# Shaping a minibinder for a VRR-NUC domain

The target is a VRR-NUC domain-containing protein from Pseudomonadota.

Target sequence: MNTEHIEAVLLMRAVTGAEIEWPELRWFFAVPNGGHRSKRVAAEMKAEGVRAGVSDYLFPVQRGGFVGLAIELKRIDGGRTSKEQRDFIAHLRSQGWRAEVCRGWEQAWAVLRDYLVADGCEMEEAA

Starting minibinder: MKRERLIEILDYHRRSIIFLLKYIIEAAKSDNPKYSSPEAIIEDLDDVIELVEMFSDVLKEYLQ

Modelled complex:
């Protein structure tokens, strides 16, 4: 959908704009696990190991006692998280990841920035 | 959808448009042609146009 594409573009433009100040952002990447597909392309992706529910973005950089951050990006006017998405998020959290569902690129960017500035002491994401 | 929610979504799109326009100018200043090339700028401007269309589409759906 065009609206999902635009949210992704805006998020990645914010990331690109900040990479000079925060070089670690080069490790923030999108997982290609959605979008409109022909029946043939969907079968090829499944055969290649693409799985439903995997978060849209991964950031395998250690911060604030977490081993990484995962972001599931929803449209600003989007609906609910799927069962597969919730299951994957729960699994990541059980493995020491921070995992968030974000509505719109602004919320995702705020979460990513908060994650970047967290340190190892206190883990106070107290959050 | 309620009018307050409509205004929130329109304001969100407005902020997104402004952000991307600002990004385009900073990208144009970059020494890296991956970001500053006319082709890259045109692609980003096409996304600005799509955001403006999304702004209009939200209003059209509300009026229905």
């Amino acid at each position: 959908m065009n609206t999902e594409h635009i949210e992704a573009v805006l998020l990645m433009r914010a990331v690109t704009g900040a990479e000079i100040e925060w070089p670690e952002l080069r490790w923030f990447f999108a997982v290609p696990n959605g979008g409109h597909r022909s029946k043939r392309v969907a079968a090829e992706m499944k055969a290649e190991g693409v799985r439903a529910g995997v978060s849209d973005y991964l950031f395998p950089v250690q911060r604030g006692g977490f081993v990484g951050l995962a972001i599931e990006l929803k449209r600003i006017d989007g609906g609910r998280t799927s069962k597969e998405q919730r299951d994957f998020i729960a699994h990541l959290r059980s493995q020491g990841w921070r995992a968030e569902v974000c509505r719109g690129w602004e919320q995702a960017w705020a979460v990513l920035r908060d994650y970047l500035v967290a340190d190892g002491c206190e883990m106070e994401e107290a959050a | 959808m309620k009018r307050e929610r409509l205004i929130e979504i329109l304001d969100y799109h407005r902020r997104s448009i402004i952000f991307l326009l600002k990004y385009i100018i900073e990208a144009a200043k970059s020494d890296n042609p991956k970001y500053s090339s006319p082709e890259a700028i045109i692609e980003d401007l096409d996304d600005v146009i799509e955001l403006v269309e999304m702004f209009s589409d939200v209003l059209k759906e509300y009026l229905q």

All structures and binding effects described here come from a predictive model, not from laboratory measurement.

## The binder's loop and helical face

Q: True or false: the binder replacement N32D loosens predicted binding relative to the starting design, our first template.

A: False; predicted binding is roughly equal. Neither asparagine nor aspartate makes lasting contact with the target from this loop position, so the added charge probably has little to act on. The template, meaning the best design so far, stays unchanged.

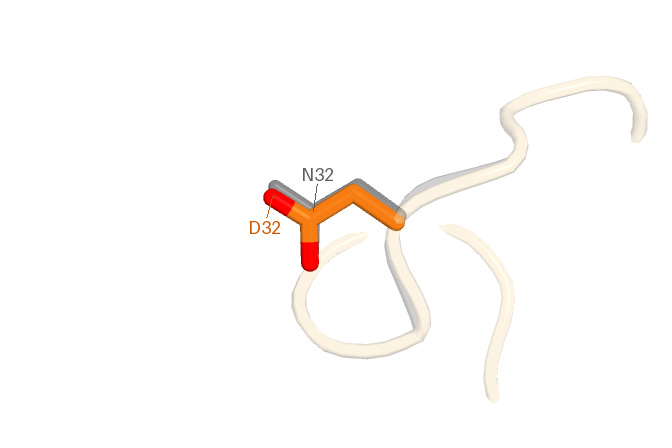
N32D is shown with the old side chain gray and the new one orange; target residues, blue in close-ups, are too distant to appear here. Dashes in these pictures mark polar contacts in a single prediction; the text follows the consensus of the predictions, so the two can differ.

Q: Does R15Q/L20I/D44T strengthen the binder's hold on the target?

A: No, predicted binding gets far weaker. In the template, R15 on helix 1 and D44 on helix 2 form salt bridges with target E106 and R13, respectively, while binder L20 rests against target L10. The candidate cannot be placed reliably. Removing both charge pairs is a plausible cause, though L20I may contribute.

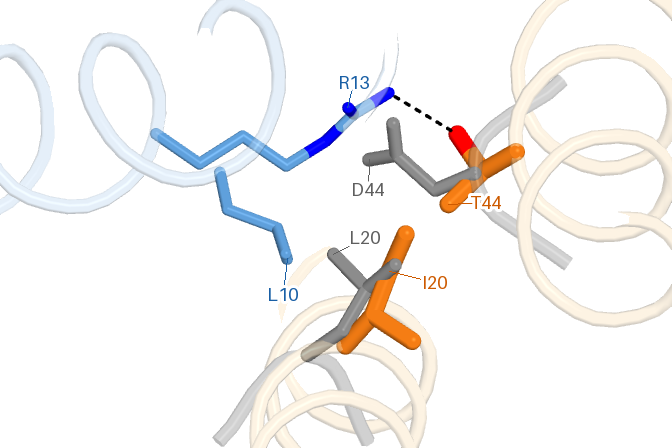
L20I and D44T appear with target L10 and R13.

## Around target E7, I76 and T16

Q: Quick check on Y12F/F19I/D47N: gain, loss, or wash?

A: A large predicted loss, with no trustworthy bound arrangement. On the template's first helix, Y12 hydrogen-bonds to target E7 and the W105 backbone, and binder F19 nestles among target L10, R13, A14 and W105. On helix 2, D47 touches target I6. Losing the tyrosine hydroxyl and the ring at 19 may both hurt, but their effects cannot be separated from D47N.

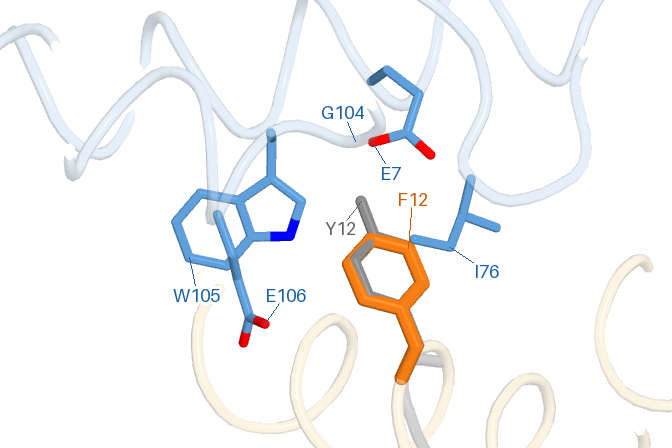
Y12F, laid onto the template's pose, appears with target E7, I76, G104, W105 and E106.

Q: Is Y12H/M54I/D57A expected to enhance or reduce affinity?

A: It is expected to enhance it, and this candidate becomes the template. Binder H12 gives up tyrosine's contacts with target G104 and W105, but stays against I76 and hydrogen-bonds to both E7 and E106. Histidine's two ring nitrogens may suit a spot between two glutamates.

On helix 2, I54 keeps methionine's contacts with target T3 and I6 and adds M1. Binder A57 grazes target M1, where aspartate had no stable partner. No single replacement can claim the gain.

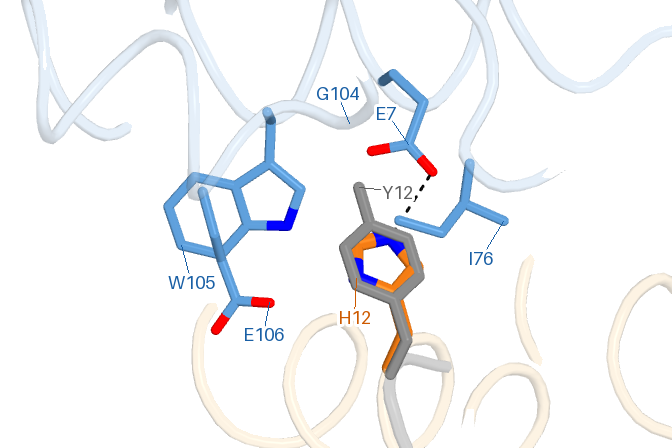
Y12H is drawn among target E7, I76, G104, W105 and E106.

Q: What's H12L/R15F/E50N likely to do to binding?

A: It is predicted to diminish it sharply, leaving the binder's placement uncertain. Leucine cannot reproduce binder H12's hydrogen bonds, and phenylalanine cannot replace binder R15's salt bridge to target E106. Two oily side chains probably suit this acidic patch poorly. Binder E50, on helix 2, only skims target H5 and I6 in the template.

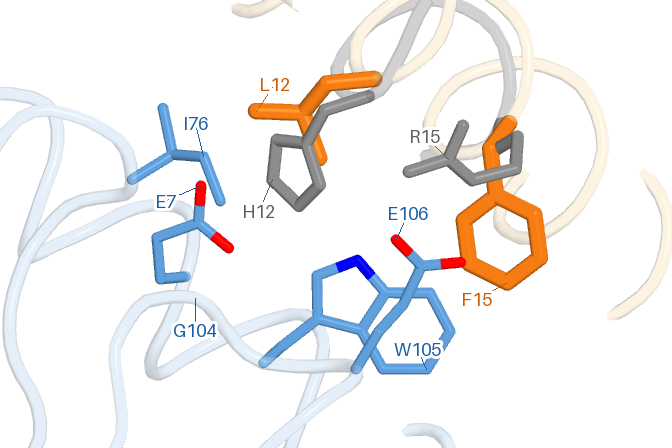
H12L and R15F, overlaid on the template's pose, appear with target E7, I76, G104, W105 and E106.

Q: True or false: the Y35F candidate binds less tightly than the template.

A: False; modelled binding is about equal, and Y35 stays. Either ring reaches from the binder's loop to lie against target T16, suggesting that the hydroxyl adds little.

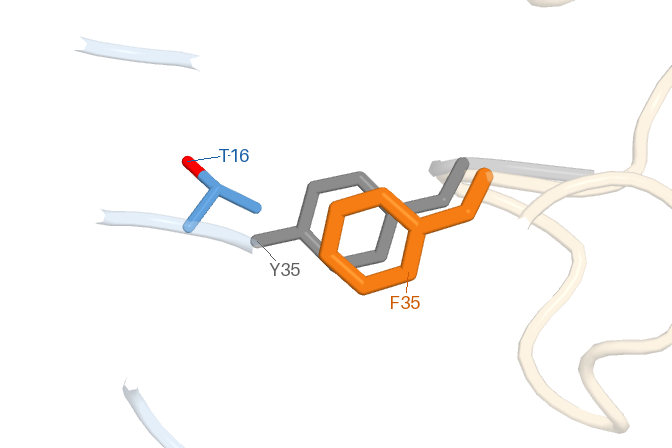
Y35F is shown beside target T16.

Q: Does H12N/Y35N/L51Y tighten the binder's grip?

A: No, computed binding becomes much weaker, and no dependable pose emerges. Asparagine may be too short to link target E7 and E106 as binder H12 does, and at 35 it removes the ring facing target T16. On helix 2, tyrosine could crowd the space where binder L51 meets target I6 and L10. Any of these might be responsible.

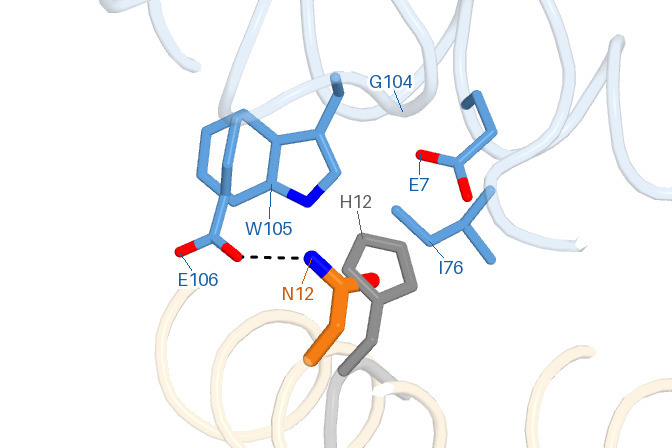
H12N appears with target E7, I76, G104, W105 and E106.

Q: Quick check on I9V: gain, loss, or wash?

A: A predicted wash, so I9 remains. This helix 1 isoleucine leans on target D77, whereas the shorter valine only brushes target I76 and D77. Close packing here seems to contribute little.

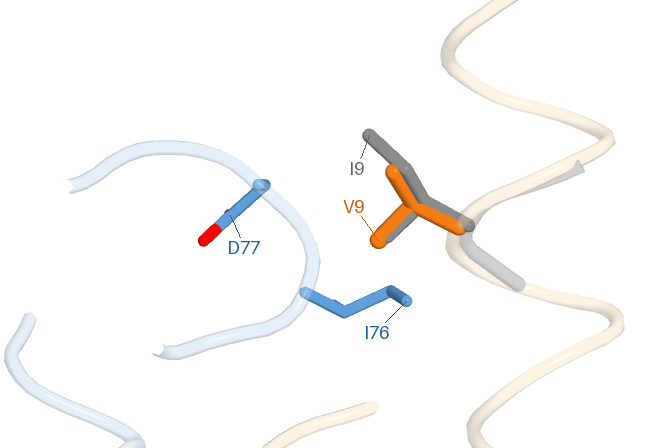
I9V is drawn next to target I76 and D77.

## Along the target helix from T3 to G17

Q: Is F19L/Y23N/I54M expected to raise or lower affinity?

A: It is expected to lower it greatly. Binder L19 still meets target L10 and W105 but misses R13 and A14, which phenylalanine reaches. One turn along helix 1, Y23 covers target R13 and T16, while asparagine hardly reaches R13. Binder M54 keeps target M1 and T3 but loses I6.

Elsewhere, binder Y35 leaves target T16, and binder L51 trades target L10 for T3. Shrinking two aromatic side chains plausibly loosens the fit along this helix.

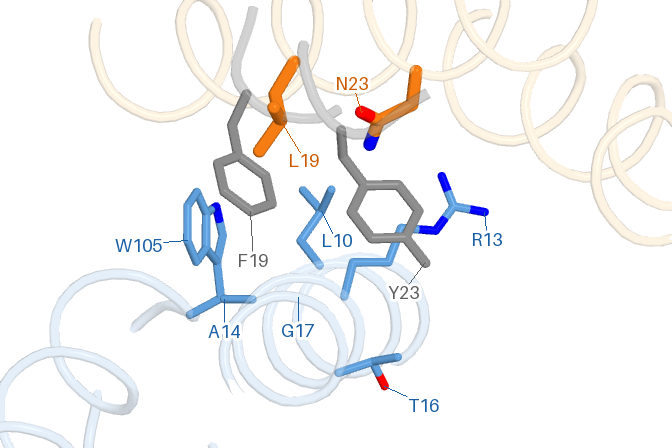
F19L and Y23N appear with target L10, R13, A14, T16, G17 and W105.

Q: What's D47V likely to do to binding?

A: It is predicted to enhance it, and V47 joins the template. On helix 2, aspartate sits against target I6, whereas valine settles against target V9. A nonpolar side chain probably suits this hydrophobic stretch better than a carboxylate that prefers water.

Neighboring contacts shift too. Binder D44 and E50 gain packing with target R13 and I6, respectively, while binder L51 loses target L10 and binder I54 loses target I6. Because it is made alone, this replacement earns the credit.

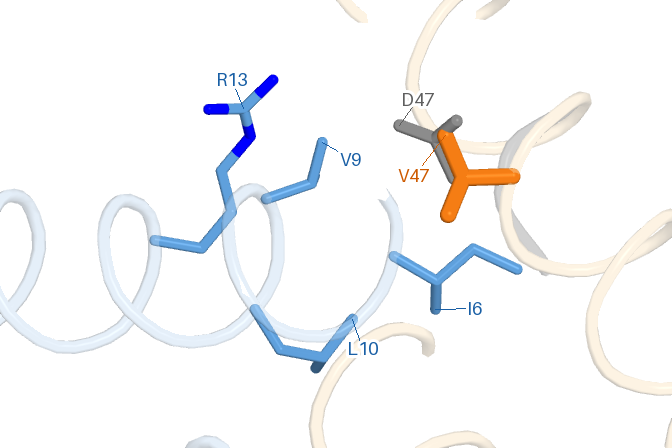
D47V is shown with target I6, V9, L10 and R13.

## The target's I76 loop and neighboring helices

Q: True or false: the I9Y candidate binds less tightly than the template.

A: True, it is predicted to bind less tightly. Tyrosine contacts target I76 and D77 just as isoleucine does in this template. However, binder R5 loses its hydrogen bond to the target I76 backbone, and binder I54 leaves target T3. Since valine is tolerated here, extra bulk may be nudging the binder out of position.

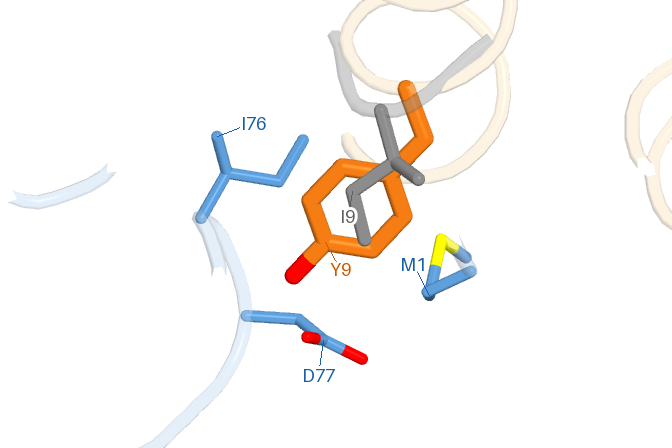
I9Y appears with target M1, I76 and D77.

Q: Does R5Y/Y23Q/I54M strengthen the hold on the target?

A: No, the modelled hold is far weaker. At position 5 on helix 1, arginine's hydrogen bond to the target I76 backbone gives way to tyrosine resting on target D77. Binder Q23 merely grazes target R13 and G17, losing the ring's packing on R13 and T16. Binder M54 keeps target T3 but not M1. This candidate and F19L/Y23N/I54M both remove the ring at 23 and restore methionine at 54, so neither change can be blamed alone.

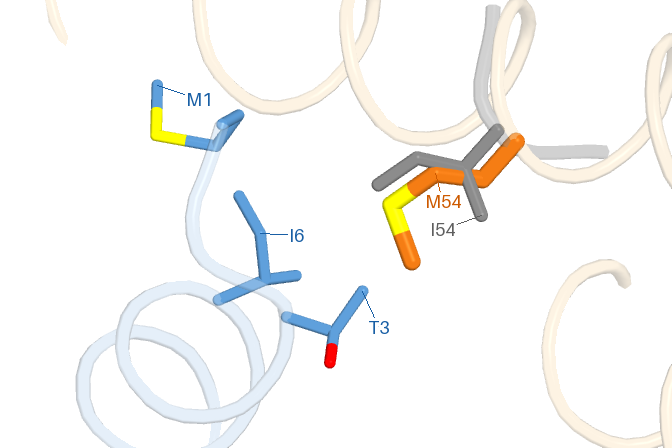
I54M is drawn with target M1, T3 and I6.

Q: Quick check on F19Y/L20I/E50K: gain, loss, or wash?

A: A predicted loss. Binder Y19 retains target A14 and W105 but loses L10 and R13, perhaps because its hydroxyl fits poorly in this largely nonpolar site. Binder position 20 shifts from target L10 to R13, and K50 has only a glancing contact with target I6, where glutamate packed. Binder S16, Y23 and V47 also lose their packing with target L10, T16 and V9, respectively, suggesting a broad disturbance.

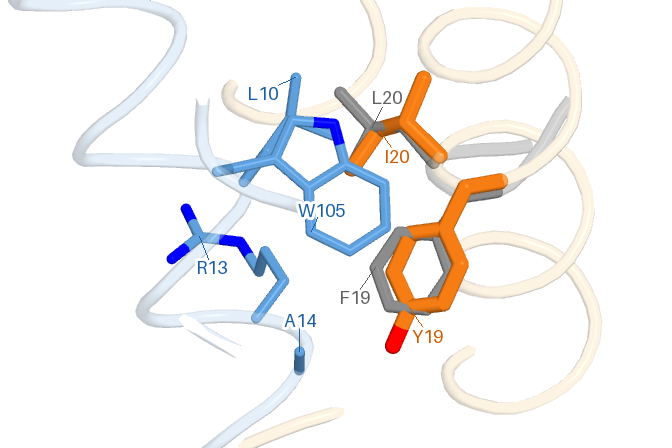
F19Y and L20I appear with target L10, R13, A14 and W105.

Q: Is H13Y expected to enhance or reduce affinity?

A: It is expected to do neither, and the template keeps H13. This helix 1 histidine skims target E7 and I76. Tyrosine sits more fully against I76, and binder L51 regains target L10, yet the added contacts bring no clear predicted benefit.

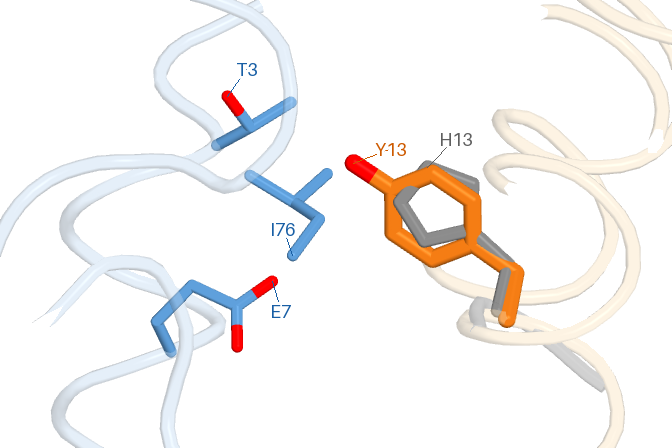
H13Y is shown near target T3, E7 and I76.

## Around target R13 and T16

Q: What's Y35F likely to do now that the template carries V47?

A: Likely nothing, the prediction says, so Y35 stays. Phenylalanine preserves the loop's contact with target T16, although binder Y23 loses its own contact there. The hydroxyl again looks dispensable.

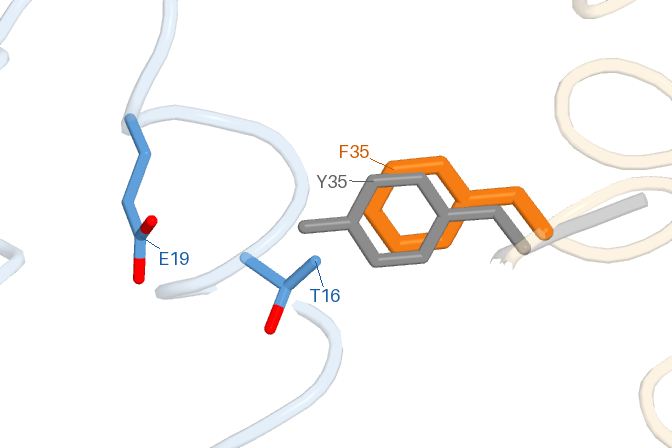
Y35F appears with target T16 and E19.

Q: True or false: the E43D candidate binds less tightly than the template.

A: False; computed binding is much the same, and E43 stays. The replacement shortens a helix 2 side chain without changing its charge, and neither version consistently engages the target.

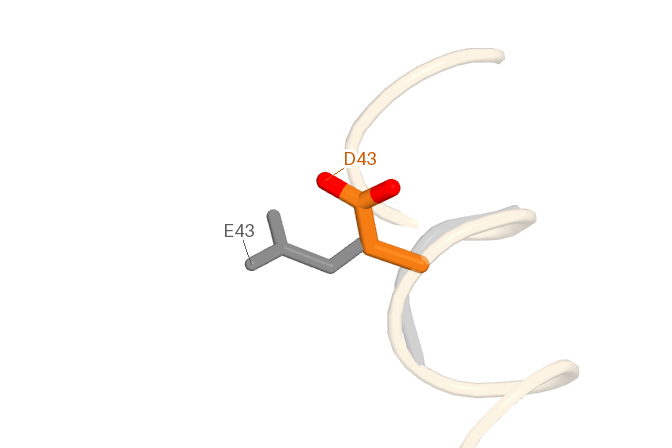
E43D is shown with no target residue near enough to draw.

Q: Does F19W/D44N/L51S strengthen binding?

A: No, predicted binding drops steeply. Binder W19 reaches the same target residues as phenylalanine, so its contacts do not explain the drop. Binder N44 still lies against target R13, but a hydrogen bond replaces the salt bridge. Small, polar S51 scarcely reaches target I6, which leucine packs against. Binder I54 regains target I6, while binder Y23 loses target T16. The missing charge pair and thinner hydrophobic packing are plausible causes, though tryptophan's bulk may also matter.

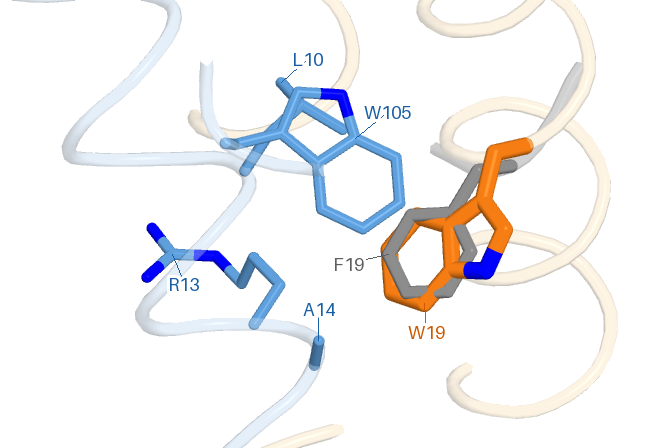
F19W is drawn among target L10, R13, A14 and W105.

## The whole interface

The best design carries Y12H/D47V/M54I/D57A. It is predicted to bind far better than the starting design, with a confidently modelled interface.

Final sequence: MKRERLIEILDHHRRSIIFLLKYIIEAAKSDNPKYSSPEAIIEDLDVVIELVEIFSAVLKEYLQ

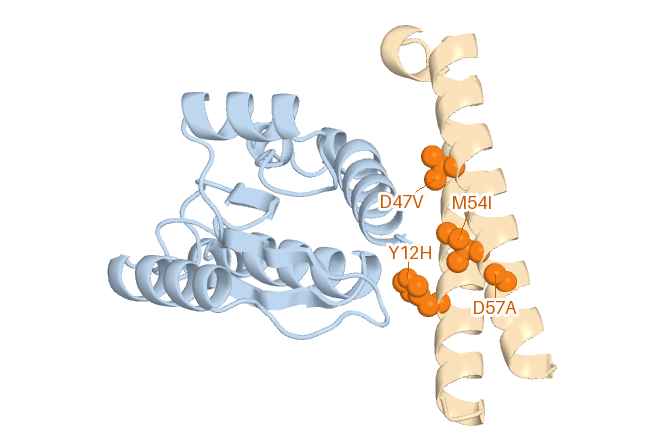
The final complex shows the target in pale blue and the binder in pale orange, with side chains that differ from the start as orange spheres.

The predictions favor a nonpolar center along the target's first helix. Binder F19 fits among target L10, R13, A14 and W105, supported by binder S16 and L20, while rings at binder positions 23 and 35 cover target R13 and T16. On helix 2, they favor hydrophobic V47, L51 and I54, facing target V9, I6 and the M1 and T3 pair, respectively. Of these, only valine's benefit is isolated.

Around that center, the predictions favor matched polar partners: binder H12 between target E7 and E106, binder R15 opposite target E106, binder D44 opposite target R13, and binder R5 at the target I76 backbone.

They tolerate N32D, I9V, H13Y, Y35F and E43D, but disfavor bulky tyrosine at binder position 9. With less certainty, because the replacements come in groups, they also advise against removing the salt bridges, swapping out F19, trading the ring at 23 for an amide, or placing oily side chains against the target's two glutamates.